Q: What chemical problem does this site on 2-aminoglycoside phosphotransferase, an antibiotic-modifying enzyme from Bacillaceae, pose for a binder?

A: It mixes acidic and basic side chains with greasy patches, spread over helices, strands and loops. A binder has to cover the nonpolar surface while offering partners to any charges it shields from water. None of these binders has been made or assayed, so structures and outcomes alike are predictions.

Q: The target sequence is MIYEEKRVVYQNEDLLIRELHQANDENQIYKWLSDPKVLEFYEGRDVTFKMEDVKRKFFNREDEITRCMIVYQGKDIGYIQFYPINTDTSNLAEYQEIEGVYGLDQFIGESKFWNKGIGTLLVSSMVNYLFTEKMAARIIMDPMTTNERAIKCYEKCGFRKVKVLSKQMLHEGEYRDYWLMEAINNTS

The starting design, a 63-residue minibinder, is MKFEFMGLTAVVTPDPDDPDFDIATFAGRNAFGKPVEYKFRVPKDSTEDQVINAYLDYRSRYQ

The two are predicted to dock like this:
């Protein structure tokens, strides 16, 4: 099968962000979501993803989420997504009257690439892309309050803590707190 | 509406506080054997597919 390489979202010397292609990417996503190290900081180690669930969650959907593979120095290392926030049903009342709010979510699926500054490169690159190419006014993320590595990374990339989302959902059978974090586009 | 998804039982009932919405409840036991329940609003007249999409997004919000 020939790739459809025209789906590049962002590229620099070390980093390529491209939209997912099911035939090429479903096995890699499945592998990462079978890894407890990845799941601990994603949906939880208490979740079992079958291949059919991976297909249903990441590929067989009609929505406004742009789902991407993170490619670092030619290697597929993780997943990133971004999407406009339509907030009519959201608990995020702060954003209901603000145009151009985007959500950003990611994980690095290959743990050997953790703690090497790649997260900062990734997030800062996507913040710049969203601000300049998608004209985002604000970008939001919601790490668990205990995920100090991610929070420090996001603060380096211009995110600030807005509020605690207290006991918002179960993670591994326990209600957890999340930081609502935002980056604001100051170029307007 | 009632169906199974990813080992959980999903039930959709009217939201008593807002006629424009229903409440989706996904409940069961997780892989650790602990009871879990995930509850959220969906627009009235959502299809099963739309409810599954909402569940998948609910679990993954801002990640």

Taking that design as the current lead, what happens with phenylalanine in place of its Val36?

A: The mutant is predicted to bind far more weakly. Val36, on the binder's fourth strand, rests against the target's Leu170. Phenylalanine is also hydrophobic but much bigger, and the model no longer settles on a trustworthy complex. The ring may not fit where valine does.

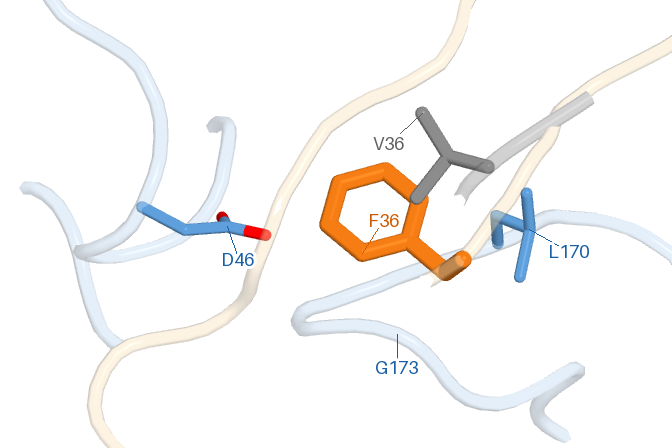
Phenylalanine in place of binder Val36 near target Asp46, Leu170 and Gly173, with the old side chain gray, the new one orange and target residues blue. Dashes in these pictures mark polar contacts in a single prediction; the discussion ignores those that don't recur across predictions.

Q: What about aspartate in place of Arg59, together with lysine in place of Gln63?

A: Computed binding goes down sharply. Arg59, in the binder's helix, hydrogen-bonds to the backbone of target Glu43, while Gln63, at the binder's tail end, touches target Tyr42. Aspartate cannot donate that bond and would bring a negative charge near a glutamate. That is a plausible cause, but the mutant's placement is uncertain and either replacement could be responsible.

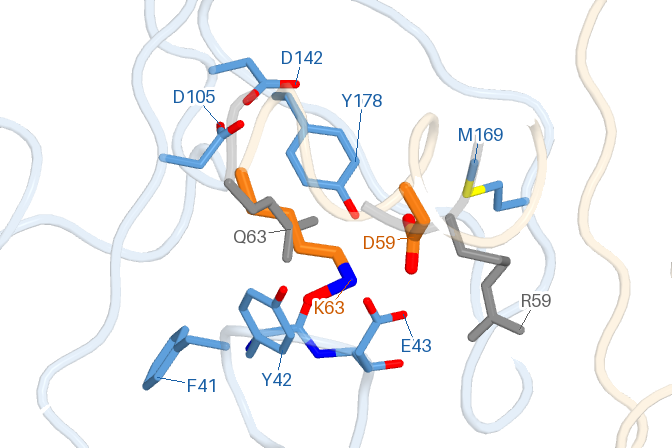
Aspartate in place of binder Arg59 and lysine in place of Gln63, with target Tyr42, Glu43 and Asp142.

Q: And glutamine in place of Phe5, with lysine in place of Arg59?

A: This pair is predicted to be very damaging, and it yields no reliable complex. Phe5, on the binder's first strand, lies against target Arg56, and glutamine gives up that flat aromatic surface. Lysine keeps the charge of binder Arg59 but has less reach and different hydrogen-bonding geometry. The two effects cannot be separated.

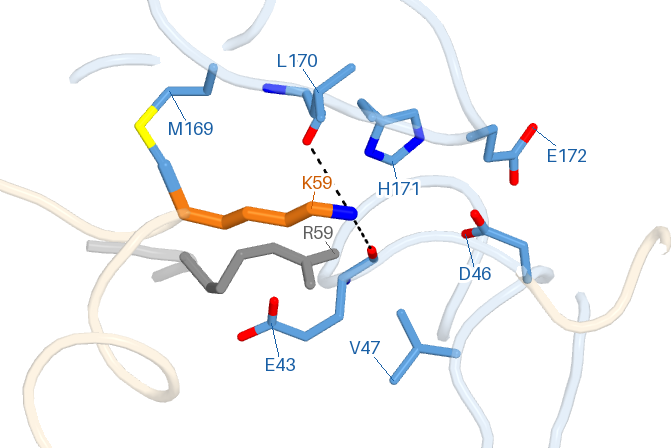
Lysine in place of binder Arg59, with target Glu43, Asp46 and Met169.

Q: How does asparagine in place of Ser60 fare?

A: It underperforms badly in silico. The hydroxyl of Ser60, in the binder's helix, hydrogen-bonds to target Lys57. Asparagine could accept such a bond too, yet the binder finds no convincing position, suggesting that size and shape matter here as well as polarity.

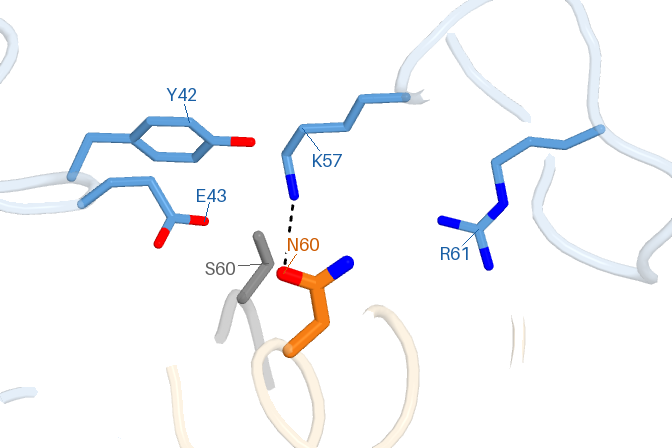
Asparagine in place of binder Ser60, with target Glu43, Lys57 and Arg61.

Q: What does serine in place of Arg59 do?

A: It is predicted to diminish binding greatly, leaving the binding mode unresolved. Serine is probably too short to reach the backbone of target Glu43 as arginine does. With no accompanying replacement, this mutant shows that losing the binder's Arg59 can be enough for a large predicted drop.

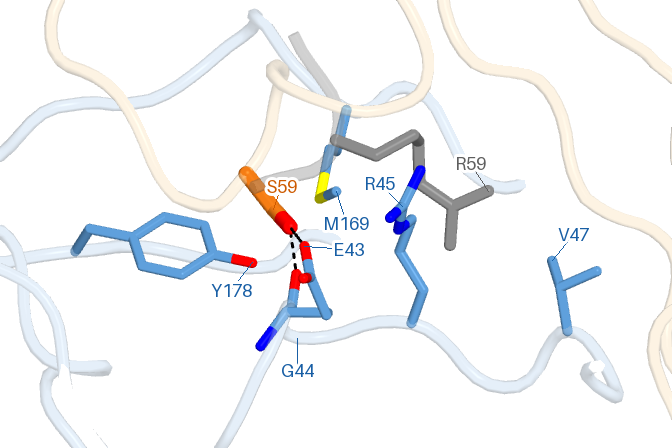
Serine in place of binder Arg59, with target Glu43, Gly44 and Arg45.

Q: Suppose the binder has threonine in place of Ala31 and serine in place of Asp49.

A: Computed binding falls a long way. Ala31 sits in a binder loop and makes a backbone-to-backbone hydrogen bond with target Asp46. Asp49, in the binder's helix, holds target Arg56 through a salt bridge and a backbone hydrogen bond. Serine removes the charge, and threonine's branch close to the backbone may strain the loop. No dependable structure emerges to say which matters more.

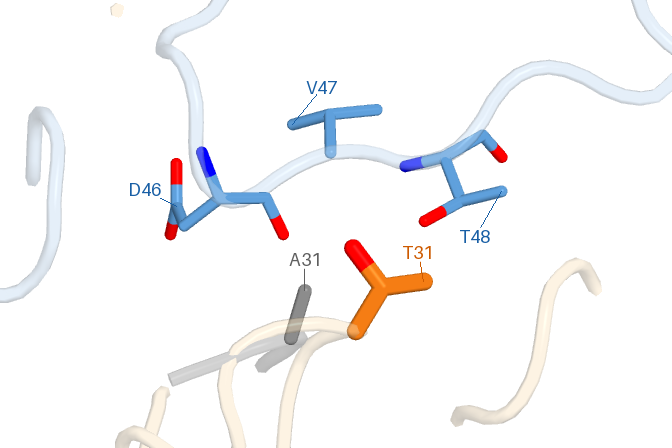
Threonine in place of binder Ala31, overlaid on the earlier design's pose, with target Asp46, Val47 and Thr48.

Q: What about glutamate in place of Asp57?

A: That is predicted to be highly damaging. Asp57, in the binder's helix, forms a salt bridge with target Arg61. Glutamate carries the same charge on a chain one carbon longer, yet the model cannot place the mutant with confidence. Charge alone appears insufficient at this position.

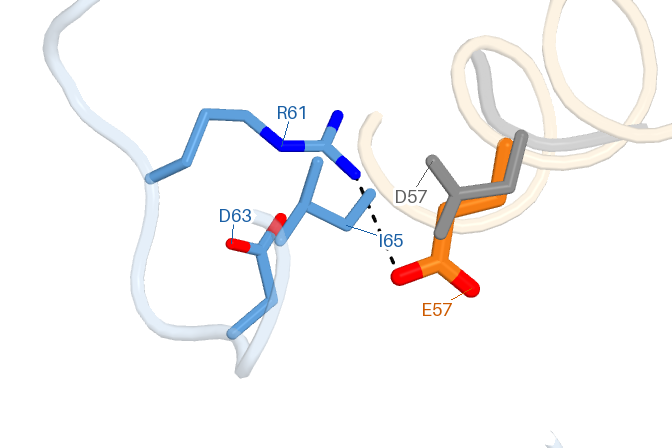
Glutamate in place of binder Asp57, with target Arg61, Asp63 and Ile65.

Q: And threonine in place of Ser60?

A: The mutant is predicted to bind much more weakly, with no well-defined complex. Threonine keeps a hydroxyl that could meet target Lys57, but adds a methyl group and suits a helix less well. Taken with asparagine, this suggests little room for anything larger than serine.

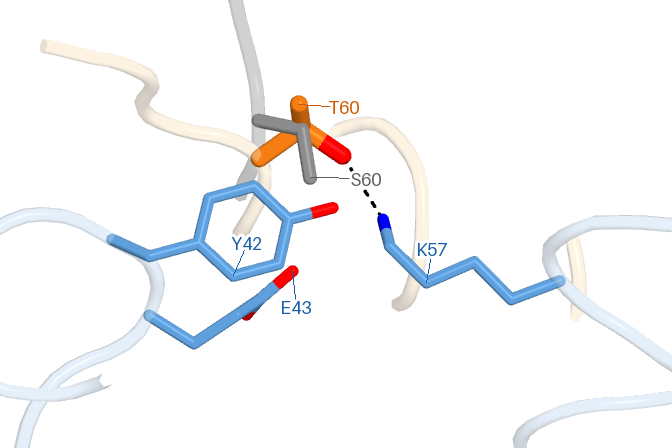
Threonine in place of binder Ser60, with target Tyr42, Glu43 and Lys57.

Q: How about valine in place of Asn53, plus glutamine in place of Tyr58?

A: Together they underperform by a wide margin in silico. Both are in the binder's helix, where Asn53 hydrogen-bonds to target Arg56 and Arg61, and Tyr58 leans on target Met169. Valine's side chain cannot hydrogen-bond, and glutamine offers methionine less nonpolar surface. Either loss could account for the absence of a credible pose.

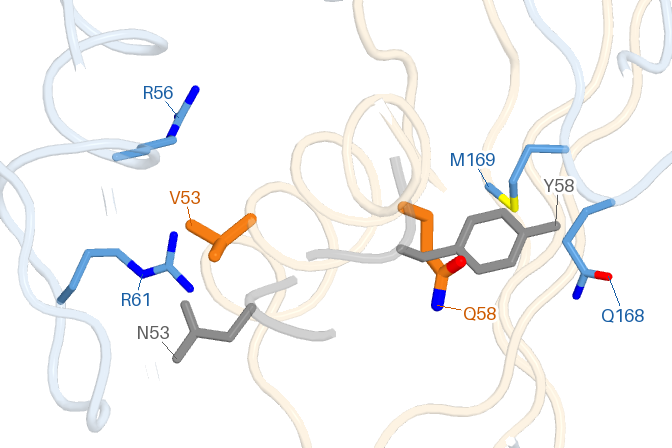
Valine in place of binder Asn53 and glutamine in place of Tyr58, with target Arg56, Arg61 and Met169.

Q: What comes of proline in place of Ala31 and isoleucine in place of Leu56?

A: Computed binding drops steeply, and the arrangement of the complex becomes uncertain. Proline restricts the binder loop and lacks a backbone NH, which could upset the pairing with target Asp46. Leu56, in the binder's helix, nestles against target Arg56, Lys57 and Arg61, and isoleucine's branch nearer the backbone may fit less well. Neither can be singled out.

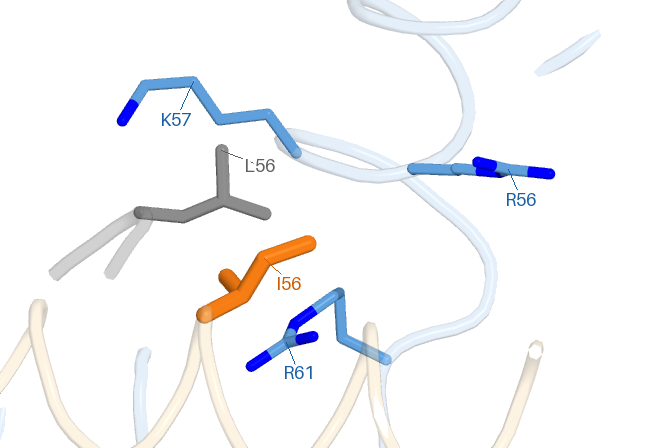
Isoleucine in place of binder Leu56, with target Arg56, Lys57 and Arg61.

Q: And asparagine in place of Asp57, with tyrosine in place of the binder's Arg61?

A: The combination is predicted to diminish binding severely. Asparagine removes the charge that pairs with the target's Arg61. The binder's own Arg61, in its tail, only grazes target Leu92, Asp105 and Asp142, though tyrosine would forfeit any attraction to those aspartates. Without a trustworthy structure, both explanations stay open.

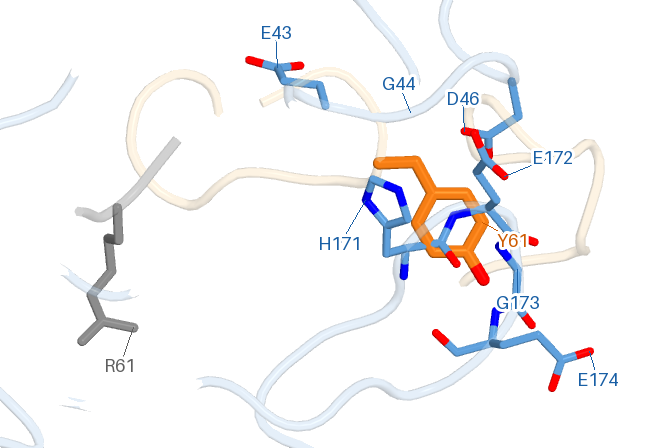
Tyrosine in place of binder Arg61, overlaid on the earlier design's pose, with target Glu43, Asp46 and Glu172.

Q: What about asparagine in place of Ala31, with arginine in place of Gln63?

A: This mutant is predicted to bind more tightly and becomes the current lead, carrying both replacements forward. Binder Asn31 keeps alanine's backbone bond and close contact with target Asp46, and adds a hydrogen bond to target Thr48. Binder Arg63 still touches target Tyr42 and now reaches Phe41 as well. A small amide suits a polar loop, and a long arginine can lie along aromatic rings, so either or both may contribute.

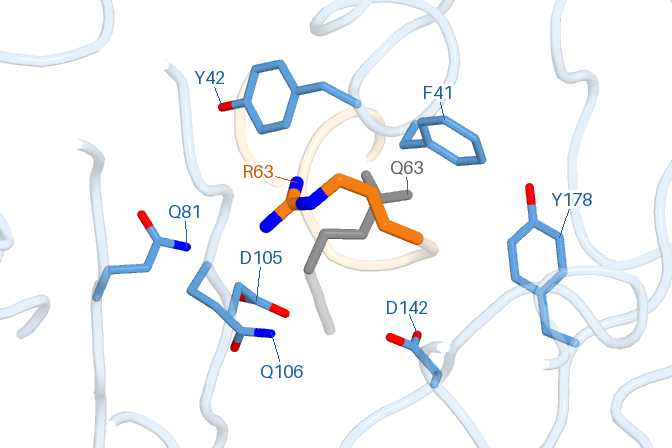
Arginine in place of binder Gln63, with the old binder overlaid on the new pose, near target Phe41, Tyr42 and Asp142.

Q: On that lead, what does isoleucine in place of Thr9 do?

A: It is predicted to be tolerated, with binding about unchanged. Neither side chain makes lasting contact with the target from this spot on the binder's second strand, and both have the branched shape that strands favor. The current lead keeps its threonine.

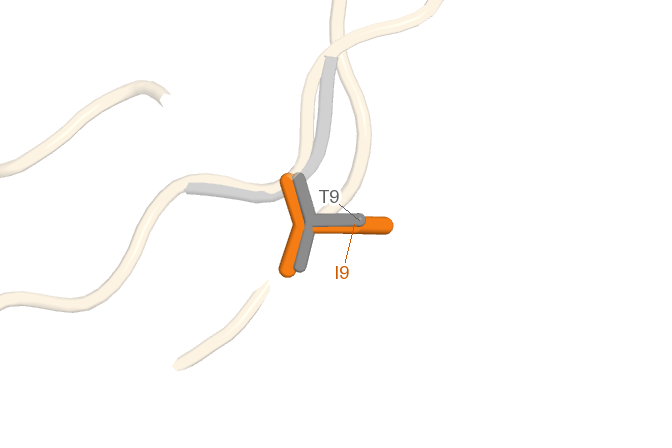
Isoleucine in place of binder Thr9, with no target residue close enough to be drawn.

Q: And alanine in place of Met6?

A: Computed binding goes down dramatically. Met6 extends from a binder loop onto target Phe49 and Asp53. Alanine is probably too short to cover that surface, and the model loses confidence in where the binder sits.

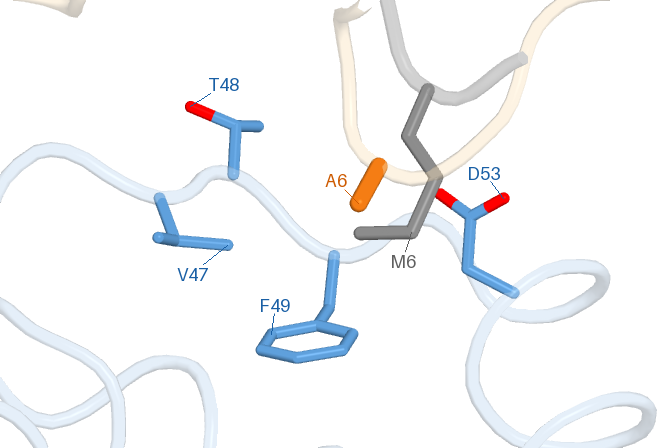
Alanine in place of binder Met6, with target Thr48, Phe49 and Asp53.

Q: What happens with tyrosine in place of Leu56 and threonine in place of Tyr58?

A: The mutant underperforms the current lead in silico. Binder Tyr56 keeps leucine's contact with target Arg56 and Lys57 and adds target Arg61, but lacks its backbone hydrogen bond to Lys57. Binder Thr58 still touches target Met169.

Elsewhere, binder Arg59 and Ser60 gain interactions with target Glu43. However, binder Phe5 leaves target Arg56, binder Asp49 loses its backbone bond to that arginine, and the salt bridge from binder Lys34 to target Glu174 breaks. The losses seem to outweigh the gains, though neither replacement can be blamed individually.

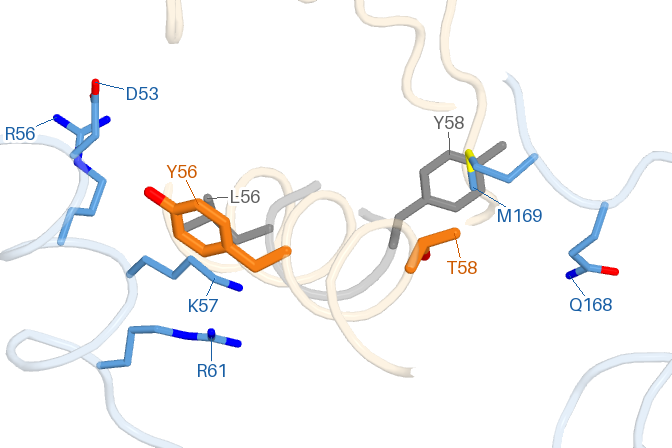
Tyrosine in place of binder Leu56 and threonine in place of Tyr58, with target Arg56, Lys57, Arg61 and Met169.

Q: How does tyrosine in place of Asp57 fare?

A: It is predicted to be very damaging, with no reliable placement on the target. A bulky, neutral ring cannot reproduce the salt bridge to target Arg61. Since glutamate also fares poorly, the position seems to need both aspartate's charge and its short reach.

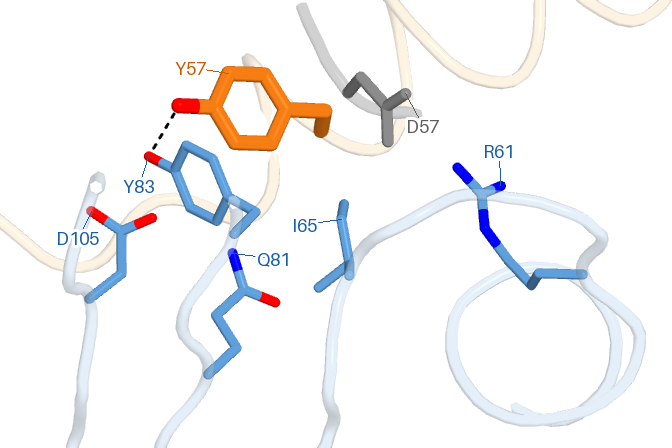
Tyrosine in place of binder Asp57, with target Arg61, Ile65 and Tyr83.

Q: What about phenylalanine in place of Leu56?

A: It is predicted to boost binding, and it is kept in the current lead. The ring lies against target Arg56 and Lys57, whose long hydrocarbon stems can pair well with an aromatic face. The binder also shifts, and its Arg61 gains a salt bridge to target Asp142 and contact with target Met169 and Tyr178.

The benefit may come from that repositioning, despite some lost hydrogen bonds: binder residue 56 to target Lys57, and binder Asp49 and Asn53 to target Arg56. The earlier tyrosine mutant also lacks Tyr58, so its result cannot be pinned on the extra hydroxyl.

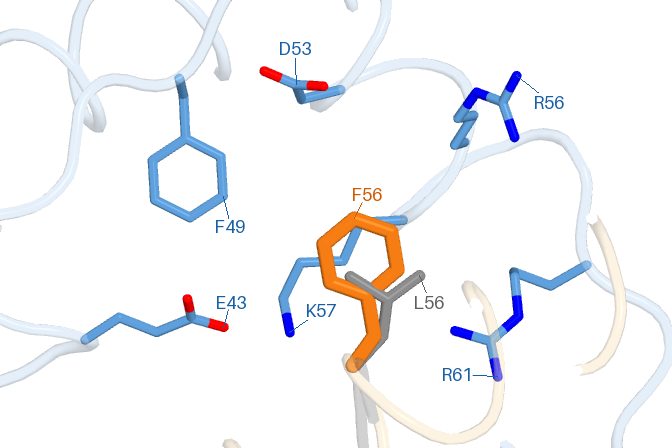
Phenylalanine in place of binder Leu56, with target Phe49, Arg56, Lys57 and Arg61.

Q: And glutamate in place of Asp57 on this lead?

A: Computed binding again falls sharply, so aspartate stays. Glutamate preserves the salt bridge to target Arg61 and, like aspartate, sits near the similarly charged target Asp63, so local contacts do not explain the drop. Binder Tyr62 gains a backbone hydrogen bond to target Asp142, but binder Arg61 loses Asp142 and Met169, and binder Phe5 loses target Arg56. The longer side chain may nudge the binder out of register.

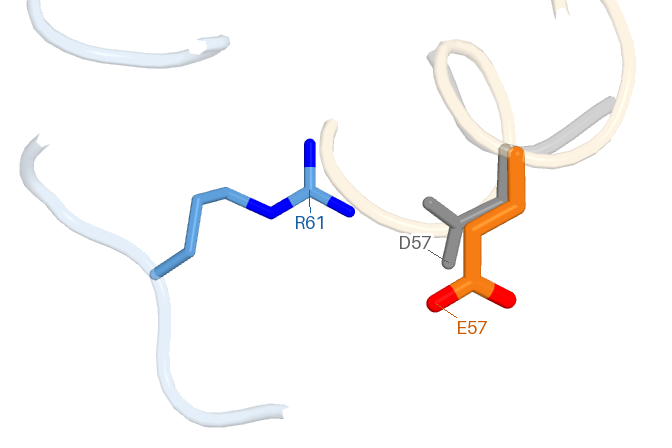
Glutamate in place of binder Asp57, with target Arg61.

Q: Which design is best overall?

A: It is the one with asparagine in place of Ala31, phenylalanine in place of Leu56 and arginine in place of Gln63. It far outperforms the starting design in silico, and its interface is predicted with confidence. Its sequence is MKFEFMGLTAVVTPDPDDPDFDIATFAGRNNFGKPVEYKFRVPKDSTEDQVINAYFDYRSRYR

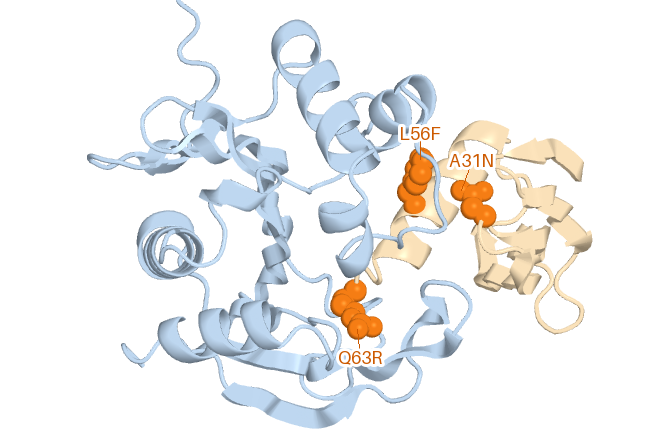
The whole final complex, with the target pale blue, the binder pale orange and side chains that differ from the start as orange spheres.

Q: So what does this target want from a binder?

A: Around the target's basic Arg56, Lys57 and Arg61, the predictions favor nonpolar cover from binder Phe5, Ile52 and Phe56, with compact polar partners in Asp49, Asn53, Asp57 and Ser60. They favor a long, greasy Met6 on target Phe49, a modest Val36 beside Tyr38 on target Leu170, and Tyr58 on target Met169.

At the target's acidic loops, the best design uses Asn30, Asn31 and Phe32 around Asp46, Lys34 for Glu174, and Arg59 for the backbone of Glu43. In its tail, Arg61 and Arg63 both pair with target Asp142, Arg63 now rests on target Ile85 and Leu92, and Tyr62 meets target Ile65, Gln81 and Tyr83. Several of these preferences rest only on modelled contacts or paired replacements.

The clearest things to avoid, according to the predictions, are enlarging binder Val36, Asp57 or Ser60 and trimming Met6 or Arg59. Even a replacement that keeps the same charge or hydroxyl can be costly in computed binding when its shape differs.